Antibody Fv design against a Bacteroidota DUF2147 protein

A lone tryptophan stood out in the binding site on this DUF2147 domain-containing protein from Bacteroidota, among strands bearing both acidic and hydrophobic side chains. The binder was an antibody Fv, numbered here sequentially along VH and VL. All structures were modelled, and every effect on binding was a computational judgement of the predicted interface, not a measurement.

Target sequence: MKKLFLAIFISGFSFQAIASFTDTLLTGTWKGTSICQIKSSPCHDEISVCHISKTDKEGIYRLIMNKMVNGVEEDMGVLDFTYDAVAGTLSYKDETHNAEWKFSIKGKTMDGTAIVKGQLYRIIKLTKEK

Starting Fv: VH: QVQLQESGPGLVAPSQSLSITCTVSGFSLSRATVNWVRQPPGKGLEWLGMILLGGDTSYNSALKSRLSISKDNSKSQVFLKMNSLHTDDTARYYCARQFLLPIDYWGQGTTVTVSS VL: DIVLTQSPASLSASVGETVTITCRASGNVGDDLAWYQQKQGKSPQLLVYYVFILEDGVPSRFSGSGSGTQYSLKINSLQPDDFGSYYCQHRRQHRYTFGGGTKLEIK

Modelled complex:
Amino acid sequence: MKKLFLAIFISGFSFQAIASFTDTLLTGTWKGTSICQIKSSPCHDEISVCHISKTDKEGIYRLIMNKMVNGVEEDMGVLDFTYDAVAGTLSYKDETHNAEWKFSIKGKTMDGTAIVKGQLYRIIKLTKEK
Amino acid sequence: QVQLQESGPGLVAPSQSLSITCTVSGFSLSRATVNWVRQPPGKGLEWLGMILLGGDTSYNSALKSRLSISKDNSKSQVFLKMNSLHTDDTARYYCARQFLLPIDYWGQGTTVTVSS
Amino acid sequence: DIVLTQSPASLSASVGETVTITCRASGNVGDDLAWYQQKQGKSPQLLVYYVFILEDGVPSRFSGSGSGTQYSLKINSLQPDDFGSYYCQHRRQHRYTFGGGTKLEIK
Repeated sequence: MKKLFLAIFISGFSFQAIASFTDTLLTGTWKGTSICQIKSSPCHDEISVCHISKTDKEGIYRLIMNKMVNGVEEDMGVLDFTYDAVAGTLSYKDETHNAEWKFSIKGKTMDGTAIVKGQLYRIIKLTKEK
Repeated sequence: QVQLQESGPGLVAPSQSLSITCTVSGFSLSRATVNWVRQPPGKGLEWLGMILLGGDTSYNSALKSRLSISKDNSKSQVFLKMNSLHTDDTARYYCARQFLLPIDYWGQGTTVTVSS
Repeated sequence: DIVLTQSPASLSASVGETVTITCRASGNVGDDLAWYQQKQGKSPQLLVYYVFILEDGVPSRFSGSGSGTQYSLKINSLQPDDFGSYYCQHRRQHRYTFGGGTKLEIK
């Protein structure tokens, strides 16, 4: 009785604390740079602003990916990313076009890549605001 | 083998409502955005609106008051409704899958004629 | 909303020629620009995305370029299968806009 009761509370508490910490860590506004890796192209370095919100699906987060143009946010896309709690990553992949966005999260920093047709298109470095 | 197929009424009277169903296969609506685009005879493409993975919608601002897009993920269906039809709404109507920026797969379209 | 102005509206050219179609945006669209090809009586098909990346199966004689507000699609060494209509397209704030189109006809 005492062992089972304690195990249930510890497991429930640990699971809820991890889920709440992840939501708190990820949701909010992240800002930084998106550095073009294809220099002989019209691709240019940008200031990126990413707004992350949770969805009603566990482990799925909505990323509104914007850039700054003349001091104003311009919408670049809205994608629902999968969070891998073991790897500490947010990712979105379309296998039809061989395209992938992947971010590694460490505290209030997020480092990632956009790969399109197997070619590294952008390196993205974001810091959570406040 | 991604496929989209539109099914609509063909002929509709002015002032009535249009309903078109887009049935998809080869992908999940929970993981892709679907757009609606129309093309009047002999004219260009006009974007109508979209429905995102999570169910949020966005519409062409000029048509927003008359449009409604919804979906049923379990039936693999997306629905377009347009109210208060005019003869200018005569067009071929497409549903199309979006990956990131581009629309990569299109249905064959269905022609809707608005006439008395 | 952003307005895309394509030019020319129509173009006649011979097989083997090189043509350029332009798309001017009313505001900066960055690399959020795509091109679609529509052959007579068919659905549109994606041709180019992110300004310059060819969709799988598109011949290398097609190329896209531009930045800011000025964009171009170039078709080298025209083939019979290249005749049809071409549309530029961009996305901004969950909205899509198409250019007015360019009809490419055999001379």

At the start, VH CDR-H3 lay against target L79, Y92, D94, H97 and the tryptophan, W101. VL CDR-L3 met target E74 and D75, while CDR-L2 covered target P42, V116, K117 and Y121. Each candidate was compared with the parent sequence, the best design up to that point.

The first candidate combined VH L53H with VL Q93L. The CDR-H2 leucine had only grazed target D80, and the CDR-L3 glutamine target E73 and D75. The pair was expected to enhance affinity greatly and became the parent sequence. VH H53 packed on target I64 and V78 and hydrogen-bonded to D75, while VL L93 lay against target V69 and V72 with a backbone hydrogen bond to E74. VL R91 also gained a salt bridge to target E74. Both new side chains plausibly filled underused space, though their contributions could not be separated.

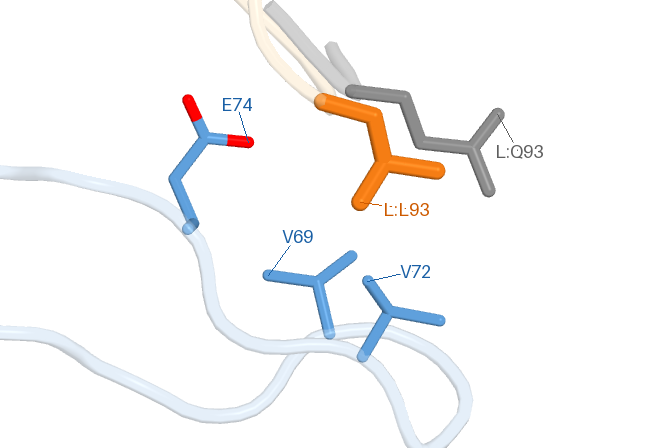
VL Q93L near target V69, V72 and E74, with the old side chain gray, the new one orange and target residues blue. These views use one predicted model apiece and draw its polar contacts as dashes; the text goes by what most predictions agree on, which may be fewer bonds.

VH L52V shortened a CDR-H2 residue resting on target D75, and VL G30L added a side chain where CDR-L1 skimmed target P42 and H44. Predicted affinity hardly moved, so the parent sequence stayed. The leucine reached target H44, but the valine drew back from D75 and VL D31 lost its hydrogen bond to target Y121. Gains and losses may have cancelled.

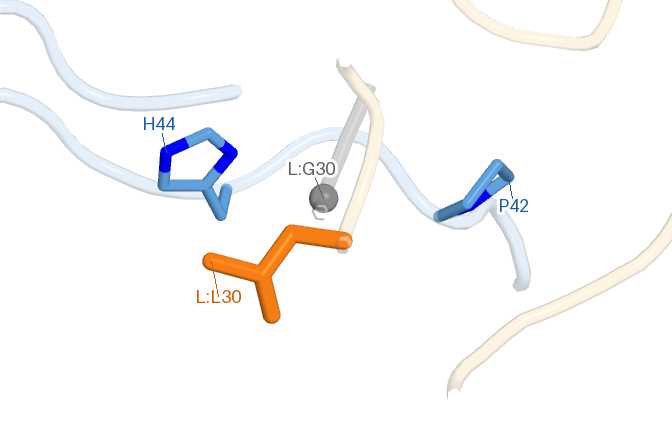
VL G30L beside target P42 and H44.

Next came VH D104A, at a CDR-H3 contact with target H97, and VL R91L, at the salt bridge to target E74. This candidate was expected to leave affinity essentially unchanged and was set aside. Both replacements made only marginal contact, while VL D31 shifted toward target H44. Neither original interaction appeared indispensable.

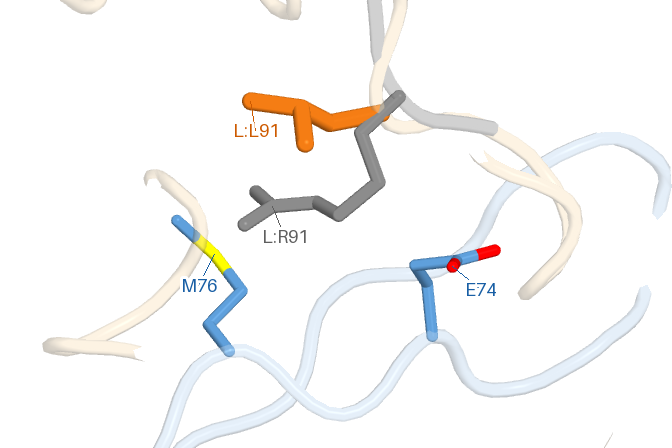
VL R91L with target E74 and M76.

In CDR-H3, VH L100K replaced a leucine lying on target L79 and W101, and VH D104N neutralized the aspartate against target H97. Together they were expected to reduce affinity and were dropped. The lysine formed a salt bridge with target D94 and touched L79 and Y92 but left W101, and the asparagine scarcely reached H97. Since alanine had been tolerated at VH 104, the likelier cost was placing a charge in a largely hydrophobic patch.

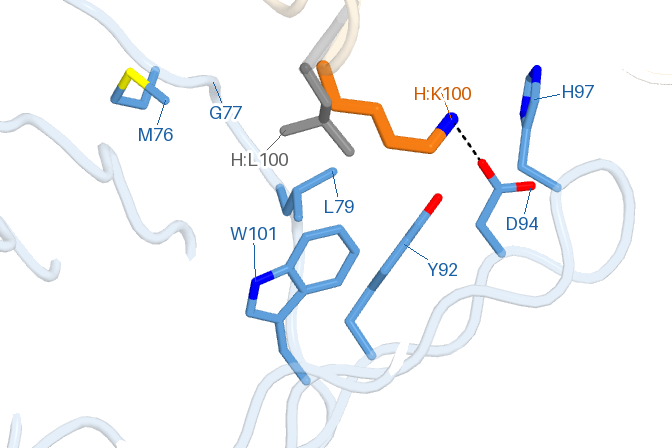
VH L100K among target L79, Y92, D94 and W101.

VH D104A, again at the target H97 contact, was then paired with VL D56Y, which replaced a CDR-L2 salt bridge partner of target K117. No appreciable change in affinity was expected, and the parent sequence was retained. The alanine just brushed target H97 and the tyrosine T96. The bridge to K117 probably contributed little, as is common for exposed ion pairs.

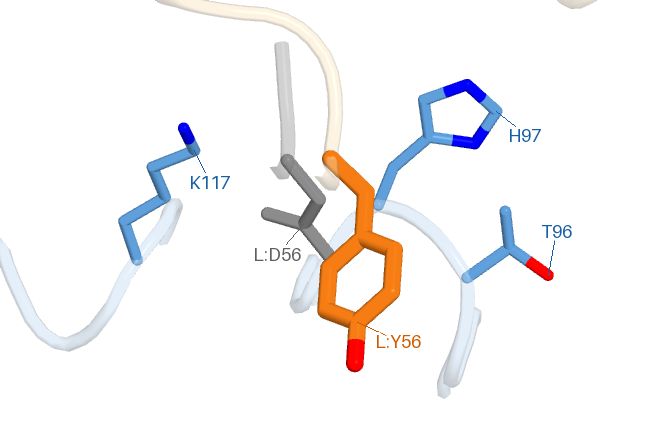
VL D56Y near target T96, H97 and K117.

Another candidate carried VH F99L, at a CDR-H3 residue against target L79, and VL Y49D, at a framework tyrosine against target H97. A large reduction in affinity was expected, and it was rejected. The leucine still met L79, but the aspartate found no lasting partner, and contacts with target V78, T96 and E74 were lost elsewhere. Exchanging an aromatic ring for a carboxylate near an acid-rich surface may have unsettled the interface, although the leucine could have shared the blame.

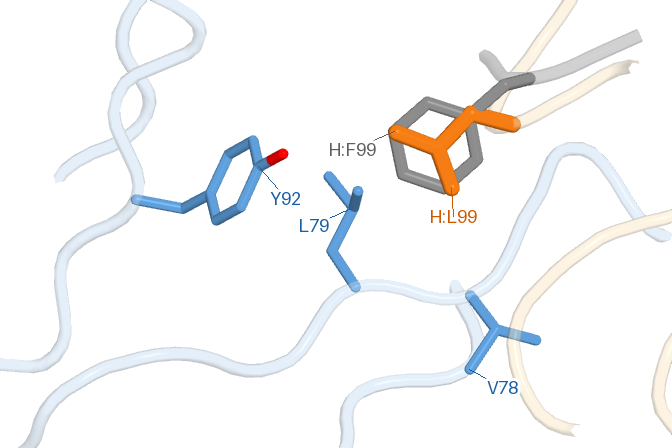
VH F99L with target V78, L79 and Y92.

VL D32F and VL H94I changed two polar residues. The CDR-L1 aspartate had formed a salt bridge with target K67, and the CDR-L3 histidine had packed and hydrogen-bonded along target E74 and D75. The mutations were expected to reduce affinity and went no further. The phenylalanine packed on target K67 and M76, while the isoleucine was left nearly out of contact. New hydrophobic packing apparently did not repay the lost polar interactions.

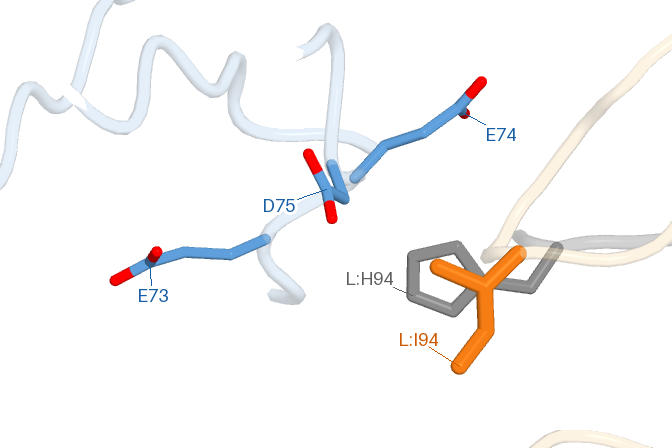
VL H94I alongside target E73, E74 and D75.

VH R31I replaced a CDR-H1 arginine that bridged to target D80 and packed on V78 but crowded the like-charged R62. With it came VL R91K, at the bridge to target E74. This combination was expected to enhance affinity and took over as the parent sequence. The isoleucine kept the packing on target R62 and V78 without the repulsion, and the lysine held E74 while adding a hydrogen bond to the D75 backbone. Either change could have accounted for the gain.

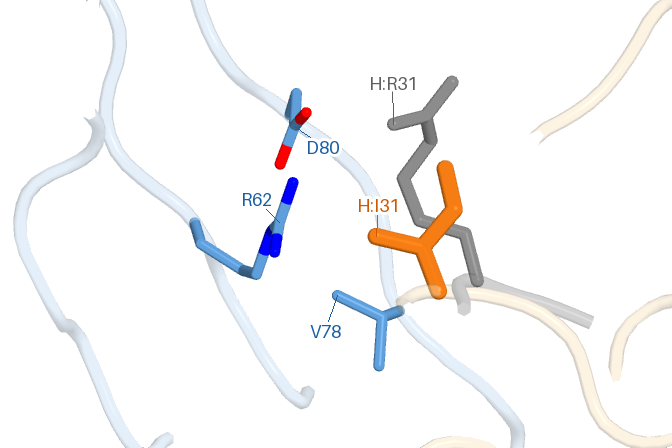
VH R31I against target R62, V78 and D80.

Two isomer swaps followed: VL I53L, where CDR-L2 touched target V116, K117 and Y121, and VL L93I, at the contact with target V69 and V72. Expected affinity was about level, and neither was adopted. VL L53 kept target V116 and Y121, while VL I93 kept both valines and the backbone bond to E74, on which it now also packed. These positions seemed indifferent to where the side chain branched.

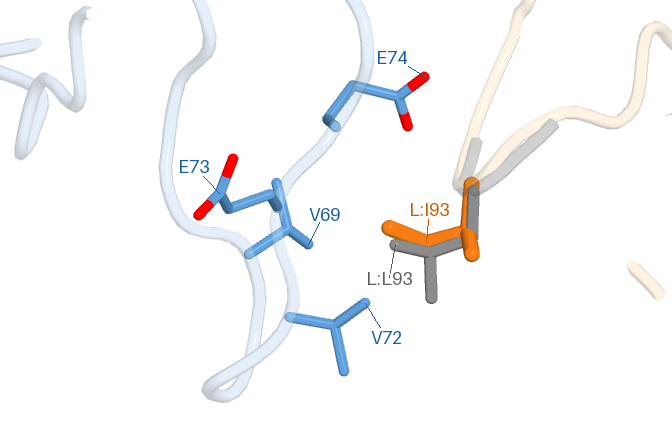
VL L93I with target V69, V72 and E74.

VH L100W enlarged the residue on target W101, and VL R92Y replaced a CDR-L3 arginine by then only loosely touching target V69 and E74. Affinity was expected to be enhanced, and both mutations entered the parent sequence. The new tryptophan spread across target L79, H97, A99 and W101 and hydrogen-bonded to D94. The tyrosine packed on target V69 and hydrogen-bonded to N70. Each ring offered a broad surface plus a polar group, which probably suited these mixed patches, though neither was tried alone.

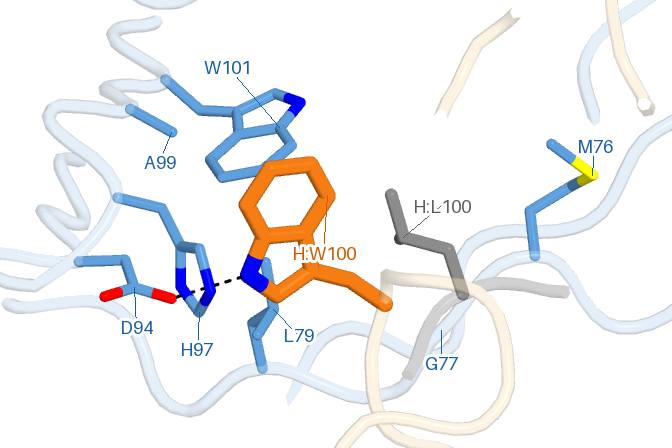
VH L100W among target L79, D94, H97, A99 and W101.

VH F99Y added a hydroxyl to the ring on target L79, while VL F52T removed a CDR-L2 ring touching target S41. The expected effect on affinity was negligible, and the parent sequence stood. The tyrosine stayed on L79 and the threonine had no persistent contact, suggesting that VL F52 carried little weight in this pose.

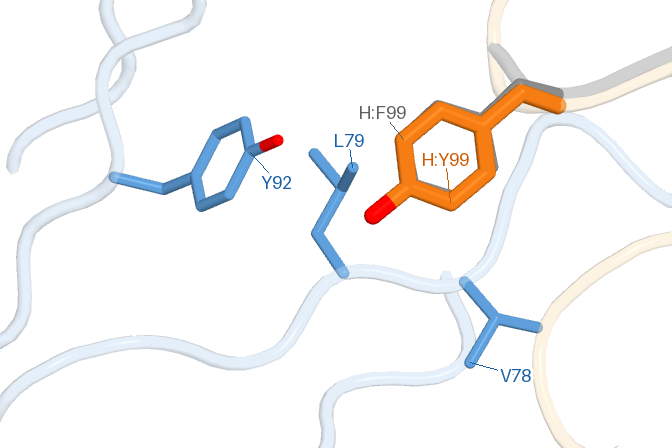
VH F99Y near target V78, L79 and Y92.

VL D31I altered a CDR-L1 residue that packed on target P42 and C43 and hydrogen-bonded to Y121. It was paired with VL L54P, at a faint CDR-L2 contact with target K117. Affinity was expected to remain similar, so they were not kept. The isoleucine packed on the same target residues, and the proline backbone hydrogen-bonded to K117. Packing apparently could substitute for the bond to Y121.

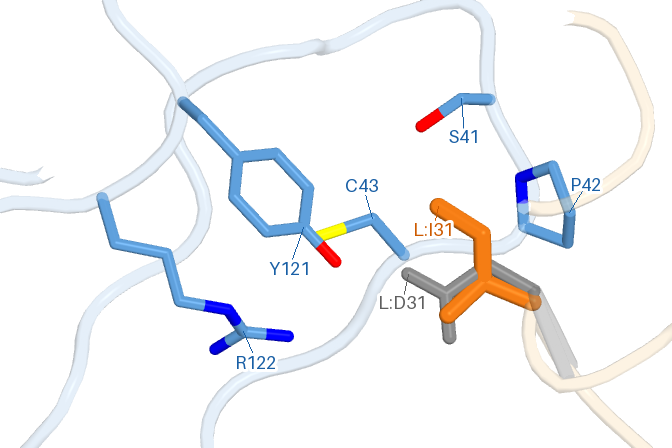
VL D31I beside target P42, C43, Y121 and R122.

Methionine was then placed at VH F99, which lay on target L79, and at VL D31, which met target P42, C43 and Y121. VH F99M with VL D31M was expected neither to enhance nor to reduce affinity, and was passed over. VH M99 only skimmed target M76 through L79, while VL M31 packed much as isoleucine had. This tolerance at VH 99 pointed to VL Y49D as the likelier cause of the earlier large loss.

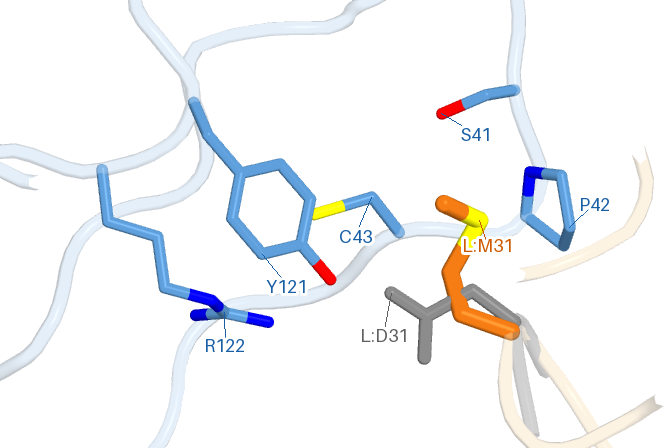
VL D31M beside target P42, C43, Y121 and R122.

VH P102S changed a CDR-H3 proline with no regular target contact, and VL V51A trimmed a CDR-L2 residue on target P42. The candidate was expected to enhance affinity and became the parent sequence. The serine made no stable contact either, and the alanine stayed on P42. Elsewhere, VH T33 and Q98 gained hydrogen bonds to target D75 and VH L52 packed on it, while VH W100 lost its contacts with target D94 and H97. The mutated residues' own contacts did not explain the gain; removing the proline may have let CDR-H3 resettle.

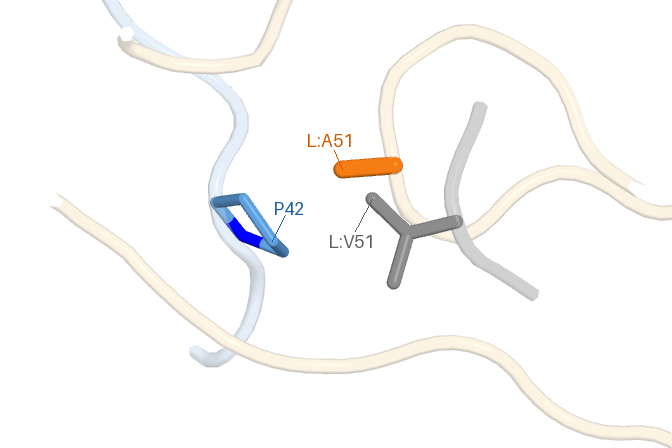
VL V51A next to target P42.

VH F99Y was tried again, with the phenylalanine now on target H97, alongside VH L101S, at a CDR-H3 leucine on target E74 and M76. Little difference in affinity was expected, and the parent sequence was left alone. The tyrosine kept H97, whereas the serine only grazed M76. A salt bridge regained between VL D32 and target K67 may have offset the lost packing.

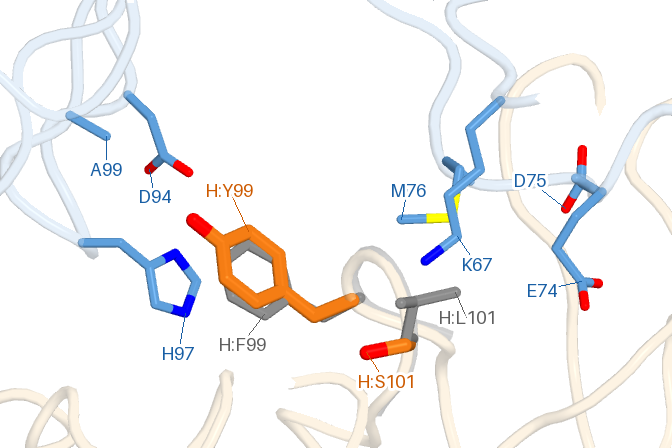
VH F99Y and VH L101S with target E74, M76 and H97.

Arginines were introduced by VH D104R, at the contact with target H97, and VL K91R, where lysine bound target E74 and the D75 backbone. They were expected to reduce affinity and were discarded. VH R104 packed on and hydrogen-bonded to H97, and VL R91 reproduced the lysine's interactions, so direct contacts gave no explanation. However, VH Q98 lost its bond to target D75 and VH L101 left target E74, hinting that the bulkier side chains displaced CDR-H3.

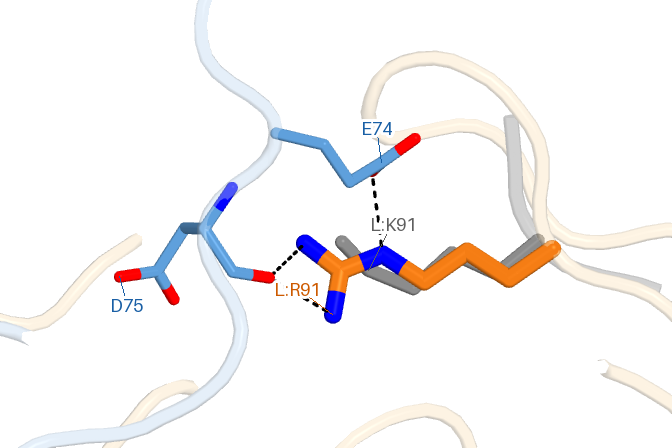
VL K91R with target E74 and D75.

VL I53G removed a side chain lying on target V116 and Y121, and VL L93Y put a ring where leucine met target V69, V72 and E74. A reduction in affinity was expected, and the parent sequence was kept. The glycine lost contact, and the tyrosine retained only target V72 and the backbone bond to E74. As leucine and isoleucine had been interchangeable at both positions, lost aliphatic packing at either or both was a plausible cause.

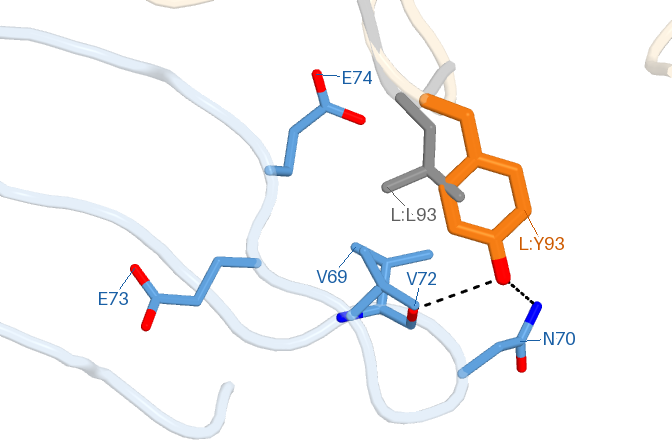
VL L93Y near target V69, V72 and E74.

The best design overall carried VH R31I, L53H, L100W and P102S with VL V51A, R91K, R92Y and Q93L. It had a confidently predicted interface and was expected to have greatly enhanced affinity over the start.

Final Fv: VH: QVQLQESGPGLVAPSQSLSITCTVSGFSLSIATVNWVRQPPGKGLEWLGMILHGGDTSYNSALKSRLSISKDNSKSQVFLKMNSLHTDDTARYYCARQFWLSIDYWGQGTTVTVSS VL: DIVLTQSPASLSASVGETVTITCRASGNVGDDLAWYQQKQGKSPQLLVYYAFILEDGVPSRFSGSGSGTQYSLKINSLQPDDFGSYYCQHKYLHRYTFGGGTKLEIK

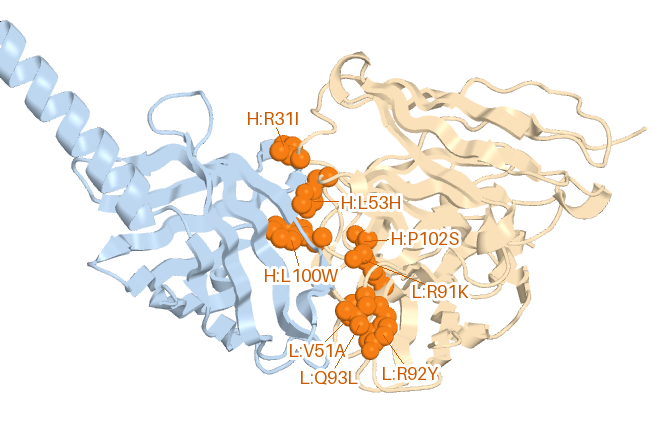
The whole final complex, with the target pale blue, the binder pale orange and side chains that differ from the start as orange spheres.

Although mutations were always judged in pairs, the predictions favored a consistent pattern. Target E74 and D75 were best surrounded by polar partners: histidine at VH 53 and VL 94, lysine at VL 91, and VH T33 and Q98. The neighboring surfaces favored hydrophobic packing, with tryptophan at VH 100 over target M76, L79 and W101, isoleucine at VH 31 on target R62 and V78, and tyrosine at VL 92 on target V69 and N70. Leucine or isoleucine suited both VL 93, on target V69 and V72, and VL 53, on target V116 and Y121. Small residues at VH 102 and VL 51 were favored together, while VL 31, 52 and 56 were permissive.

The predictions disfavored candidates with aspartate at VL 49, lysine at VH 100, arginines at VH 104 and VL 91 together, hydrophobic replacements of VL D32 and H94, or glycine at VL 53 with tyrosine at VL 93. Overall they favored close packing with well-placed hydrogen bonds around target E74 and D75 over additional salt bridges elsewhere.